# Mutating a minibinder against a DjlA N-terminal domain-containing protein

The starting design was a 65-residue, three-helix minibinder set against a co-chaperone DjlA N-terminal domain-containing protein from Rhizobiales bacterium UBA3134.

Starting binder: SEEETLKEVKRAARMLASFTYAAKSEGDIEDFKIYFHAFEFLVRMFGLEDEEEFKKLSEKFEKLQ

Target, possibly one domain of the full protein: MGFDKTFSLLSRLIGGSSATFADDDPRTISTALLLRVAEADGVVAASENAVILNVIRRDFGLSARAANALALAGDKLAAETDDIALLVEQANRGLDAPGRLHLLDRLWQVTVVDDRVHEFEDNLVWRISDLLGVPVHERLAARQRAGKARQPR

Here is the predicted structure of the unmutated complex.
């Protein structure tokens, strides 16, 4: 069975929901950015995707099946778009300043920490925050919130 | 190509595993079963069941049933 048929089956399993999400939907773009950050160290672990699924379900008030459909749409967009700056430009068109800051907090949330290296994820999220046009003091505050959440006191 | 196909199959398997985890955390027993069985079917169809990543996921979901 070829990949197109496999992906078609996945879409039908969750596409039995009525929800479809366009490439220019801010929710699709935000989800694509979350997935791209999760991929920064190579392979997206299922546990990272599950975090993303919980985030988008809550933030967008979606049923579980609609959140799954949104995740598939975001994954497709992330795979089709090589340049992260293009995704951020699209996000900027659909998000106001509070929305951009909220997205930044979610991007930091998906930087899953084991004991060691976060440099590639940290650098990527910082670059995205710059492209989103988040003021430097707010970028620093968001990074600090994420650092506190990871560290014991 | 065969390599690209396998990469995309692994990506799909990881997504099915993600759906399985999410269904468990929501207490959605029916969706958990659907996604877990679809995950296992896909992994077995493409010979991925002995890869450590997918083996660990299968073992974890078996215990969560």
């Amino acid at each position: 069975m070829g990949f197109d048929k496999t992906f078609s089956l996945l879409s039908r399993l969750i596409g039995g929901s009525s929800a479809t999400f366009a490439d220019d939907d801010p929710r699709t773009i935000s989800t694509a950015l979350l997935l791209r950050v999760a991929e920064a160290d190579g392979v997206v672990a299922a546990s990272e995707n599950a975090v993303i699924l919980n985030v988008i379900r809550r933030d967008f008030g979606l049923s579980a099946r609609a959140a799954n459909a949104l995740a598939l749409a975001g994954d497709k967009l992330a795979a089709e778009t090589d340049d992260i700056a293009l995704l951020v430009e699209q996000a900027n068109r659909g998000l106001d300043a509070p929305g951009r800051l909220h997205l930044l907090d979610r991007l930091w949330q998906v930087t899953v920490v084991d004991d060691r290296v976060h440099e590639f994820e940290d650098n990527l999220v910082w670059r995205i925050s710059d492209l989103l046009g988040v003021p430097v003091h707010e970028r620093l505050a968001a990074r600090q919130r994420a650092g506190k959440a990871r560290q014991p006191r | 190509s065969e390599e690209e196909t396998l990469k995309e199959v692994k990506r799909a398997a990881r997504m099915l595993a993600s759906f399985t985890y999410a269904a468990k955390s929501e207490g959605d027993i029916e969706d958990f079963k659907i996604y877990f069985h679809a995950f296992e079917f896909l992994v077995r169809m493409f010979g991925l069941e002995d890869e450590e990543e997918f083996k660990k996921l299968s073992e974890k979901f078996e215990k969560l049933q």

All structures and binding effects described here were computed, and none was measured.

Binder helix 1 made most of the contacts. Its Arg11 formed salt bridges with target Glu39 and Asp75, Leu16 and Phe19 rested on largely hydrophobic surface, and Glu26 paired with target Arg57. From binder helix 2, Asp31 paired with target Arg65, and Tyr35 hydrogen-bonded to target Asn68.

Each step was made from, and compared with, the best design so far, called the parent sequence. Residues below belong to the binder unless marked as the target's.

## Step 1: Ala22 to Phe

Ala22, in helix 1, only grazed target Leu53. With Phe there, predicted binding was greatly improved, and the mutation was kept. The ring lay against target Leu53, Asn54, Arg57 and Ala64, probably filling a hollow between target helices that a methyl group left open.

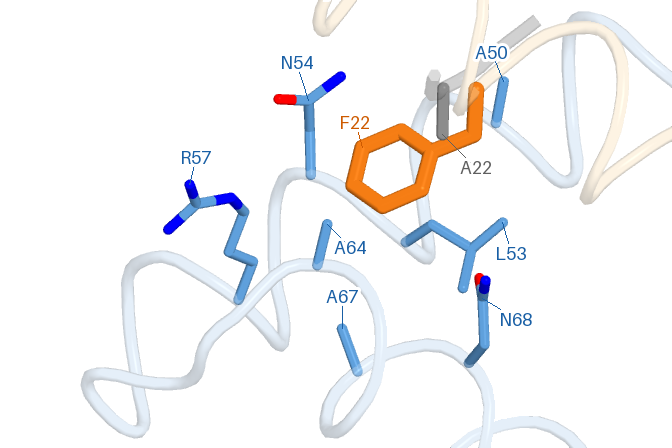
Ala22 to Phe, with the old side chain gray, the new one orange, and target residues including Leu53, Arg57 and Ala64 blue. Throughout, dashed lines are the polar contacts of just the one model drawn; the discussion ignores those that don't recur across predictions.

## Step 2: Arg11 to Asn and Leu16 to Tyr

In helix 1, Arg11 bridged target Glu39 and Asp75, while Leu16 touched target Leu10. The calculation strongly disfavored the pair, and it was discarded. The variant could not be placed reliably. Lost charge pairing or crowding by tyrosine could each have been responsible.

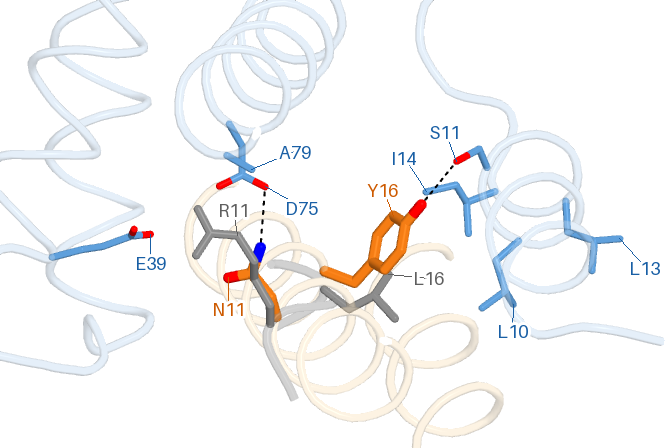
Arg11 to Asn and Leu16 to Tyr, with target Leu10, Glu39 and Asp75.

## Step 3: Tyr35 to Asn

Tyr35, in helix 2, covered target Leu13 and Ile14 and hydrogen-bonded to target Asn68. Predicted binding was reduced, so Tyr stayed. Asn scarcely reached target Ile14 and Asn68, and was apparently too short to replace either the ring or its hydroxyl.

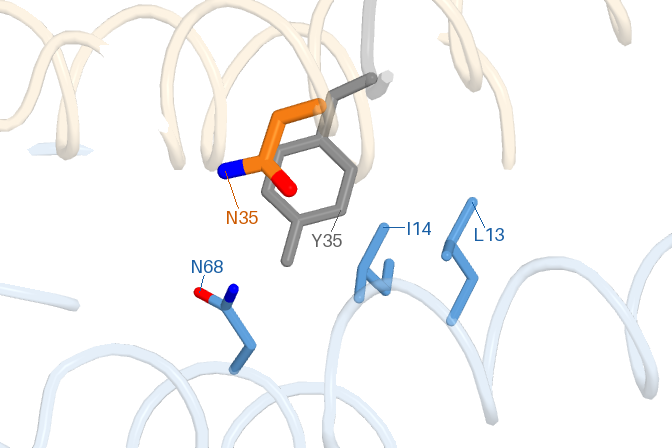
Tyr35 to Asn, beside target Leu13, Ile14 and Asn68.

## Step 4: Tyr35 to Ile and Glu53 to Trp

The same tyrosine was replaced along with Glu53, a helix 3 residue with no lasting target contact. This variant came out far behind in the prediction and was dropped. No dependable pose emerged. Ile cannot make tyrosine's hydrogen bond, though the bulky Trp may also have contributed.

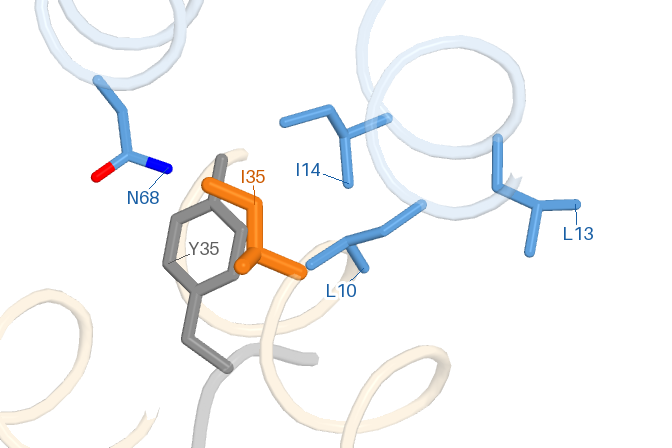
Tyr35 to Ile, with target Leu13, Ile14 and Asn68.

## Step 5: Glu8 to Ala and Met45 to Glu

Glu8, in helix 1, touched target Phe3 and hydrogen-bonded to its backbone. Met45, in helix 2, had no persistent contact in this parent sequence. Predicted binding was essentially unchanged, and neither mutation was adopted. Ala8 still met target Phe3 and Glu45 found no partner, suggesting that the hydrogen bond mattered little.

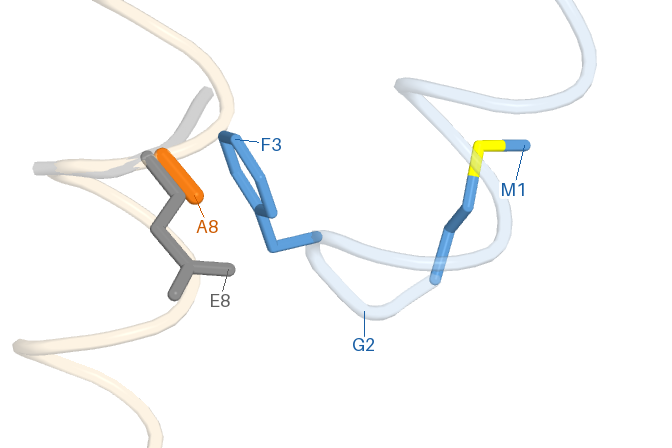
Glu8 to Ala, near target Met1, Gly2 and Phe3.

## Step 6: Val9 to Ala and Phe19 to Ile

On helix 1, Val9 made no regular contact, whereas Phe19 sat against target Ile14, Leu53 and Asn68. The pair was favored by the calculation and entered the parent sequence. Ile19 kept those neighbors and added target Leu72, and Ala9 brushed target Phe3. Met15 now reached target Leu35, and Leu16 reached target Ile14. Smaller side chains may have let the helix settle better, but neither mutation was tested alone.

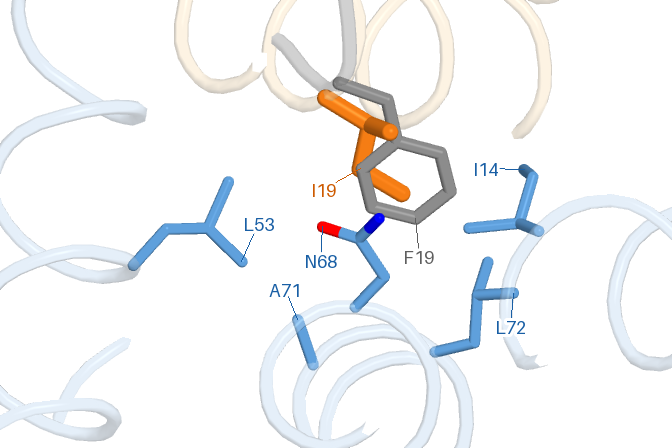
Phe19 to Ile, among target Ile14, Leu53, Asn68 and Leu72.

## Step 7: Phe22 to Thr and Asp31 to Gln

Phe22 lay among target Leu53, Asn54, Arg57 and Ala64, and Asp31 formed a salt bridge with target Arg65. Predicted binding was sharply reduced, leaving the parent sequence in place. Thr22 only skimmed target Leu53, Gln31 had no stable partner, and Ile19 and Tyr21 lost contacts too. Losing the ring and the charge pair may both have been costly.

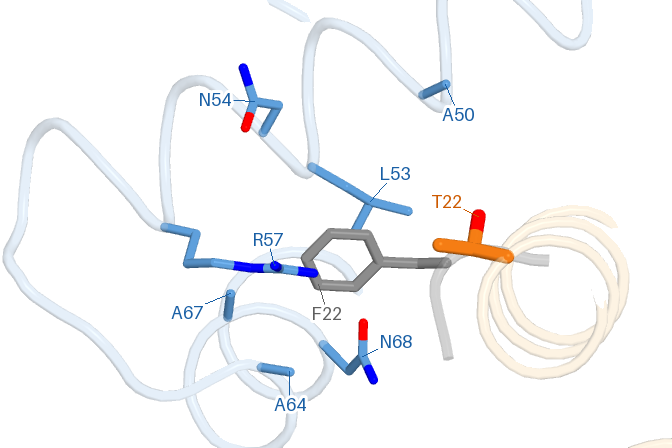
Phe22 to Thr, with target Leu53, Asn54, Arg57 and Ala64.

## Step 8: Leu16 to Ala

Leu16 now rested on target Ile14. Shortening it was expected to hurt binding, so Leu was retained. Ala16 made only glancing contact with target Leu10, and Ile19 came away from target Ile14. New contacts, including a salt bridge from Arg14 to target Glu39, apparently did not repay the lost hydrophobic packing.

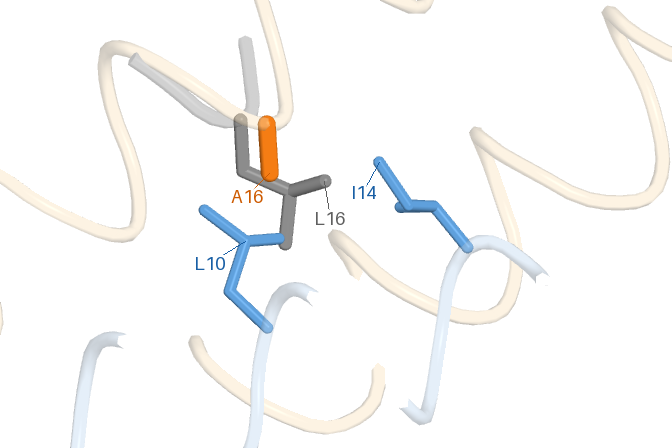
Leu16 to Ala, beside target Leu10 and Ile14.

## Step 9: Arg11 to Phe and Tyr35 to Phe

Arg11 paired with target Glu39 and Asp75, while Tyr35 hydrogen-bonded to target Asn68 and the backbone of target Ile14. The variant fell far behind in the prediction and was set aside. Its position on the target was uncertain. Phe offers neither a charge nor a hydroxyl, so either loss could explain the result.

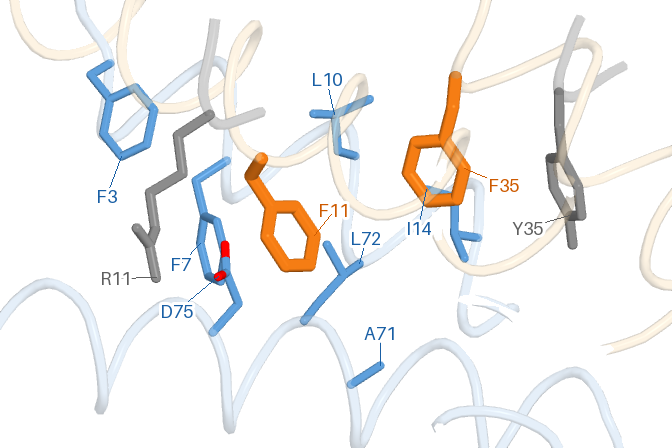
Arg11 to Phe and Tyr35 to Phe, laid onto the earlier design's pose, with target Leu10, Ile14 and Asp75.

## Step 10: Ser18 to Gly

Ser18, in helix 1, touched and hydrogen-bonded to target Asn49. Glycine improved predicted binding and was carried forward. It lightly touched target Ala46, Asn49, Ala50 and Leu53. Target Asn49 gained a backbone hydrogen bond with Arg14 and packing from Met15, and Phe22 reached target Ala67, although Tyr21 left target Ser47. Glycine usually destabilizes a helix, but here it may have allowed a closer approach.

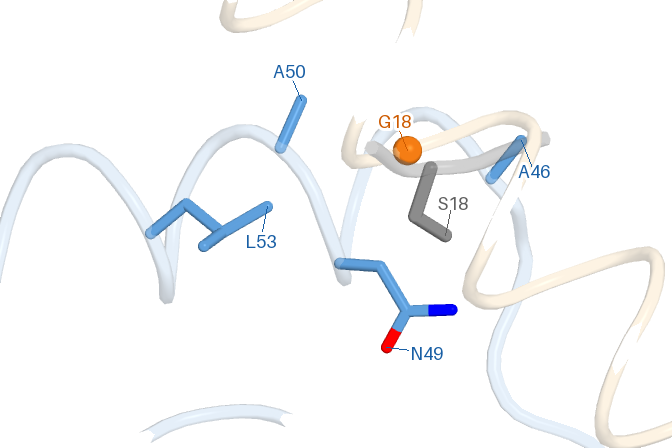
Ser18 to Gly, facing target Ala46, Asn49, Ala50 and Leu53.

## Step 11: Phe22 to Ile and Ala38 to Arg

Phe22 spanned target Leu53, Asn54, Arg57, Ala64 and Ala67. Ala38, in helix 2, just reached target Leu10 and Leu13. The pair was heavily disfavored by the calculation and was not kept. Ile22 met only target Ala50 and Leu53, while Arg38 lay on target Leu13 and hydrogen-bonded to its backbone. The smaller footprint at 22, a charge beside the target's leucines, or both may have been to blame.

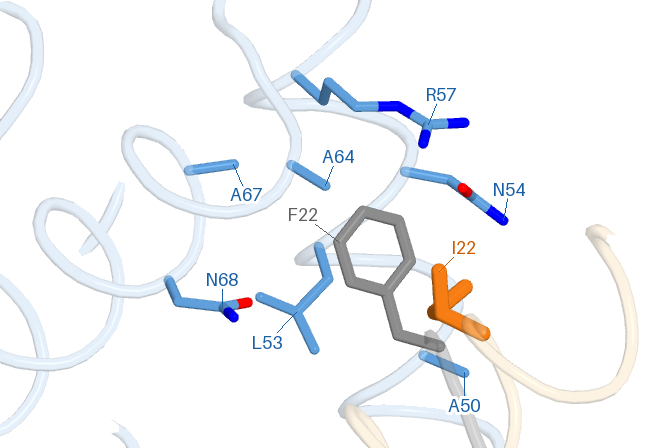
Phe22 to Ile, with target Ala50, Leu53, Arg57 and Ala64.

## Step 12: Ala38 to Glu

Ala38, at the edge of target Leu10 and Leu13, was next mutated alone. Predicted binding was greatly reduced, and Ala remained. Glu38 pressed on target Leu13, while Ala9 and Ala12 lost their packing with target Phe3. A carboxylate against hydrophobic surface probably gave up water without gaining a countercharge.

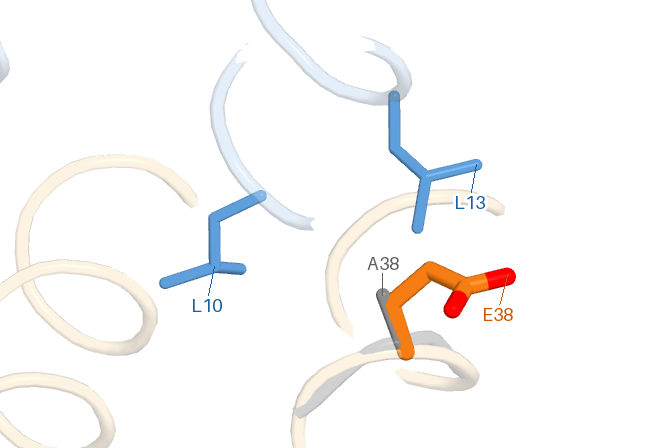
Ala38 to Glu, beside target Leu10 and Leu13.

## Step 13: Arg11 to Asn and Ala17 to Phe

Arg11 held its salt bridges to target Glu39 and Asp75, and Ala17, also in helix 1, grazed target Ala46. Together the mutations were expected to hurt badly, and both were dropped. The model gave no trustworthy pose, as with every variant lacking Arg11. That pattern suggested the salt bridges mattered, although Arg11 was never changed alone.

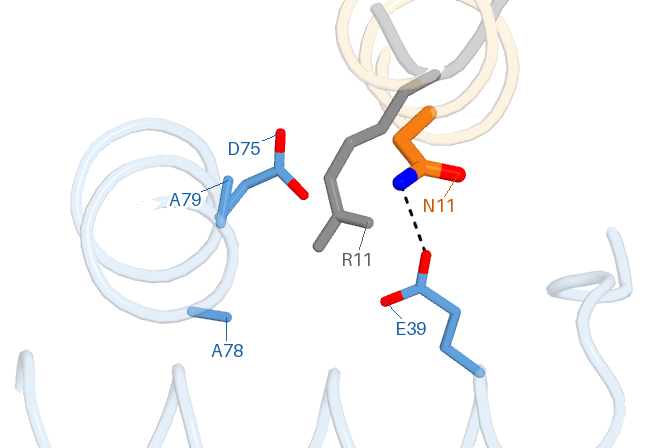
Arg11 to Asn, with target Glu39, Asp75 and Ala79.

## Step 14: Ala12 to Gly and Phe46 to Tyr

Ala12, in helix 1, contacted target Phe3 and Phe7, and Phe46, in helix 2, also met target Phe3. The variant came out behind in the prediction and was not adopted. Gly12 hardly touched either ring, while Tyr46 kept its packing and added a hydrogen bond to the backbone of target Phe3. Elsewhere, Glu26 lost packing with target Arg57, and Leu57 with target Ala46. This step alone could not separate the two mutations.

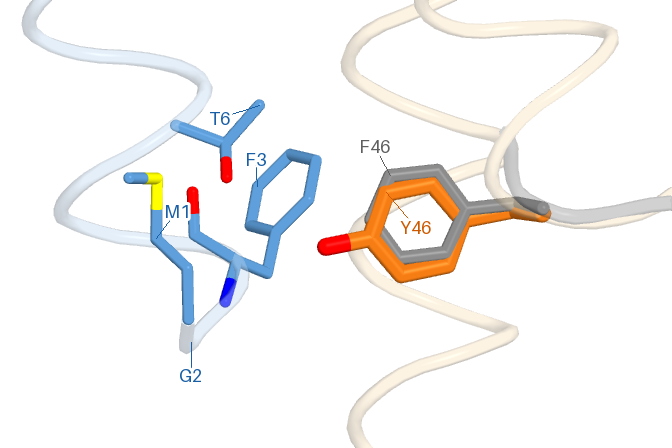
Phe46 to Tyr, near target Met1, Phe3 and Thr6.

## Step 15: Ala12 to Gly

The methyl group of Ala12, against target Phe3 and Phe7, was now removed on its own. The calculation showed little difference, so the parent sequence stood. Contact with those rings weakened, but Leu42 now reached both, perhaps compensating. The previous loss therefore probably involved Tyr46, alone or in combination, though its own contacts did not explain why.

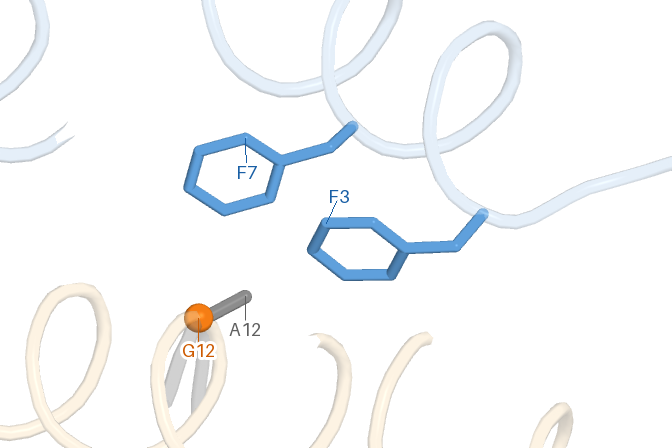
Ala12 to Gly, beside target Phe3 and Phe7.

## Step 16: Tyr21 to Leu and Ile34 to Lys

Tyr21, in helix 1, leaned on target Ala46, and Ile34, in helix 2, on target Leu13. The pair came out ahead in the prediction and was kept. Leu21 covered target Ala46 and Ala50, and Lys34 hydrogen-bonded to the backbone of target Ile14. Ala38 and Phe41 took up packing on target Leu13, while Ala9 and Ala12 lost theirs on the target's phenylalanines. Either the broader nonpolar contact or the new hydrogen bond could have helped.

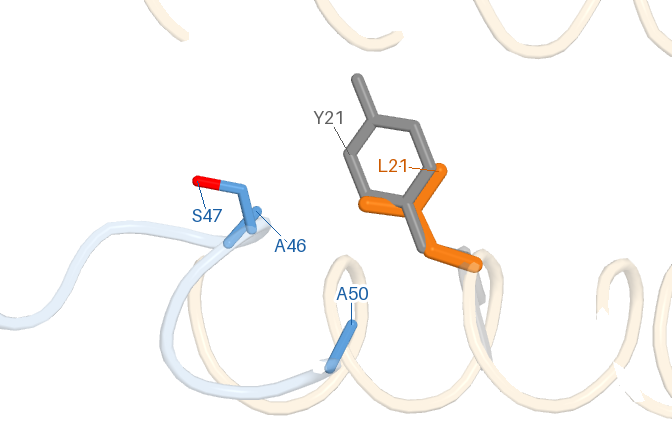
Tyr21 to Leu, with target Ala46, Ser47 and Ala50.

## The final design and what the predictions favor

The best design came from step 16 and was far ahead of the start in predicted binding, with a confidently modelled interface. It carried Val9 to Ala, Ser18 to Gly, Phe19 to Ile, Tyr21 to Leu, Ala22 to Phe and Ile34 to Lys.

Final binder: SEEETLKEAKRAARMLAGITLFAKSEGDIEDFKKYFHAFEFLVRMFGLEDEEEFKKLSEKFEKLQ

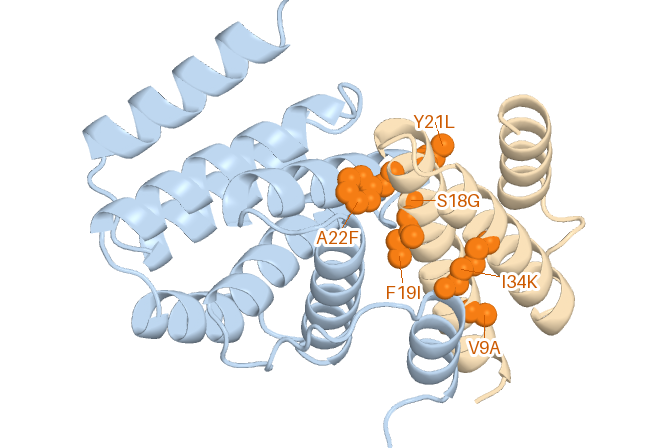
The final complex, with the target pale blue, the binder pale orange, and side chains that differ from the start as orange spheres.

On binder helix 1, the predictions favored an aromatic ring at 22 against target Leu53 and Ala64, glycine at 18 opposite target Asn49, and leucine at 16 near target Leu10 and Ile14. On helix 2, they favored tyrosine at 35, combining packing with a hydrogen bond to target Asn68, and a small nonpolar residue at 38 beside target Leu13.

Other preferences rested only on paired mutations: Arg11 facing target Glu39 and Asp75, Asp31 facing target Arg65, aliphatic side chains at 19 and 21, and Lys34 reaching the target backbone. Positions 8, 12 and 45 tolerated the substitutions tried. The calculations argued against shrinking 16, 22 or 35, removing the charge at 11, placing a charge at 38 and, less certainly, adding a hydroxyl to Phe46.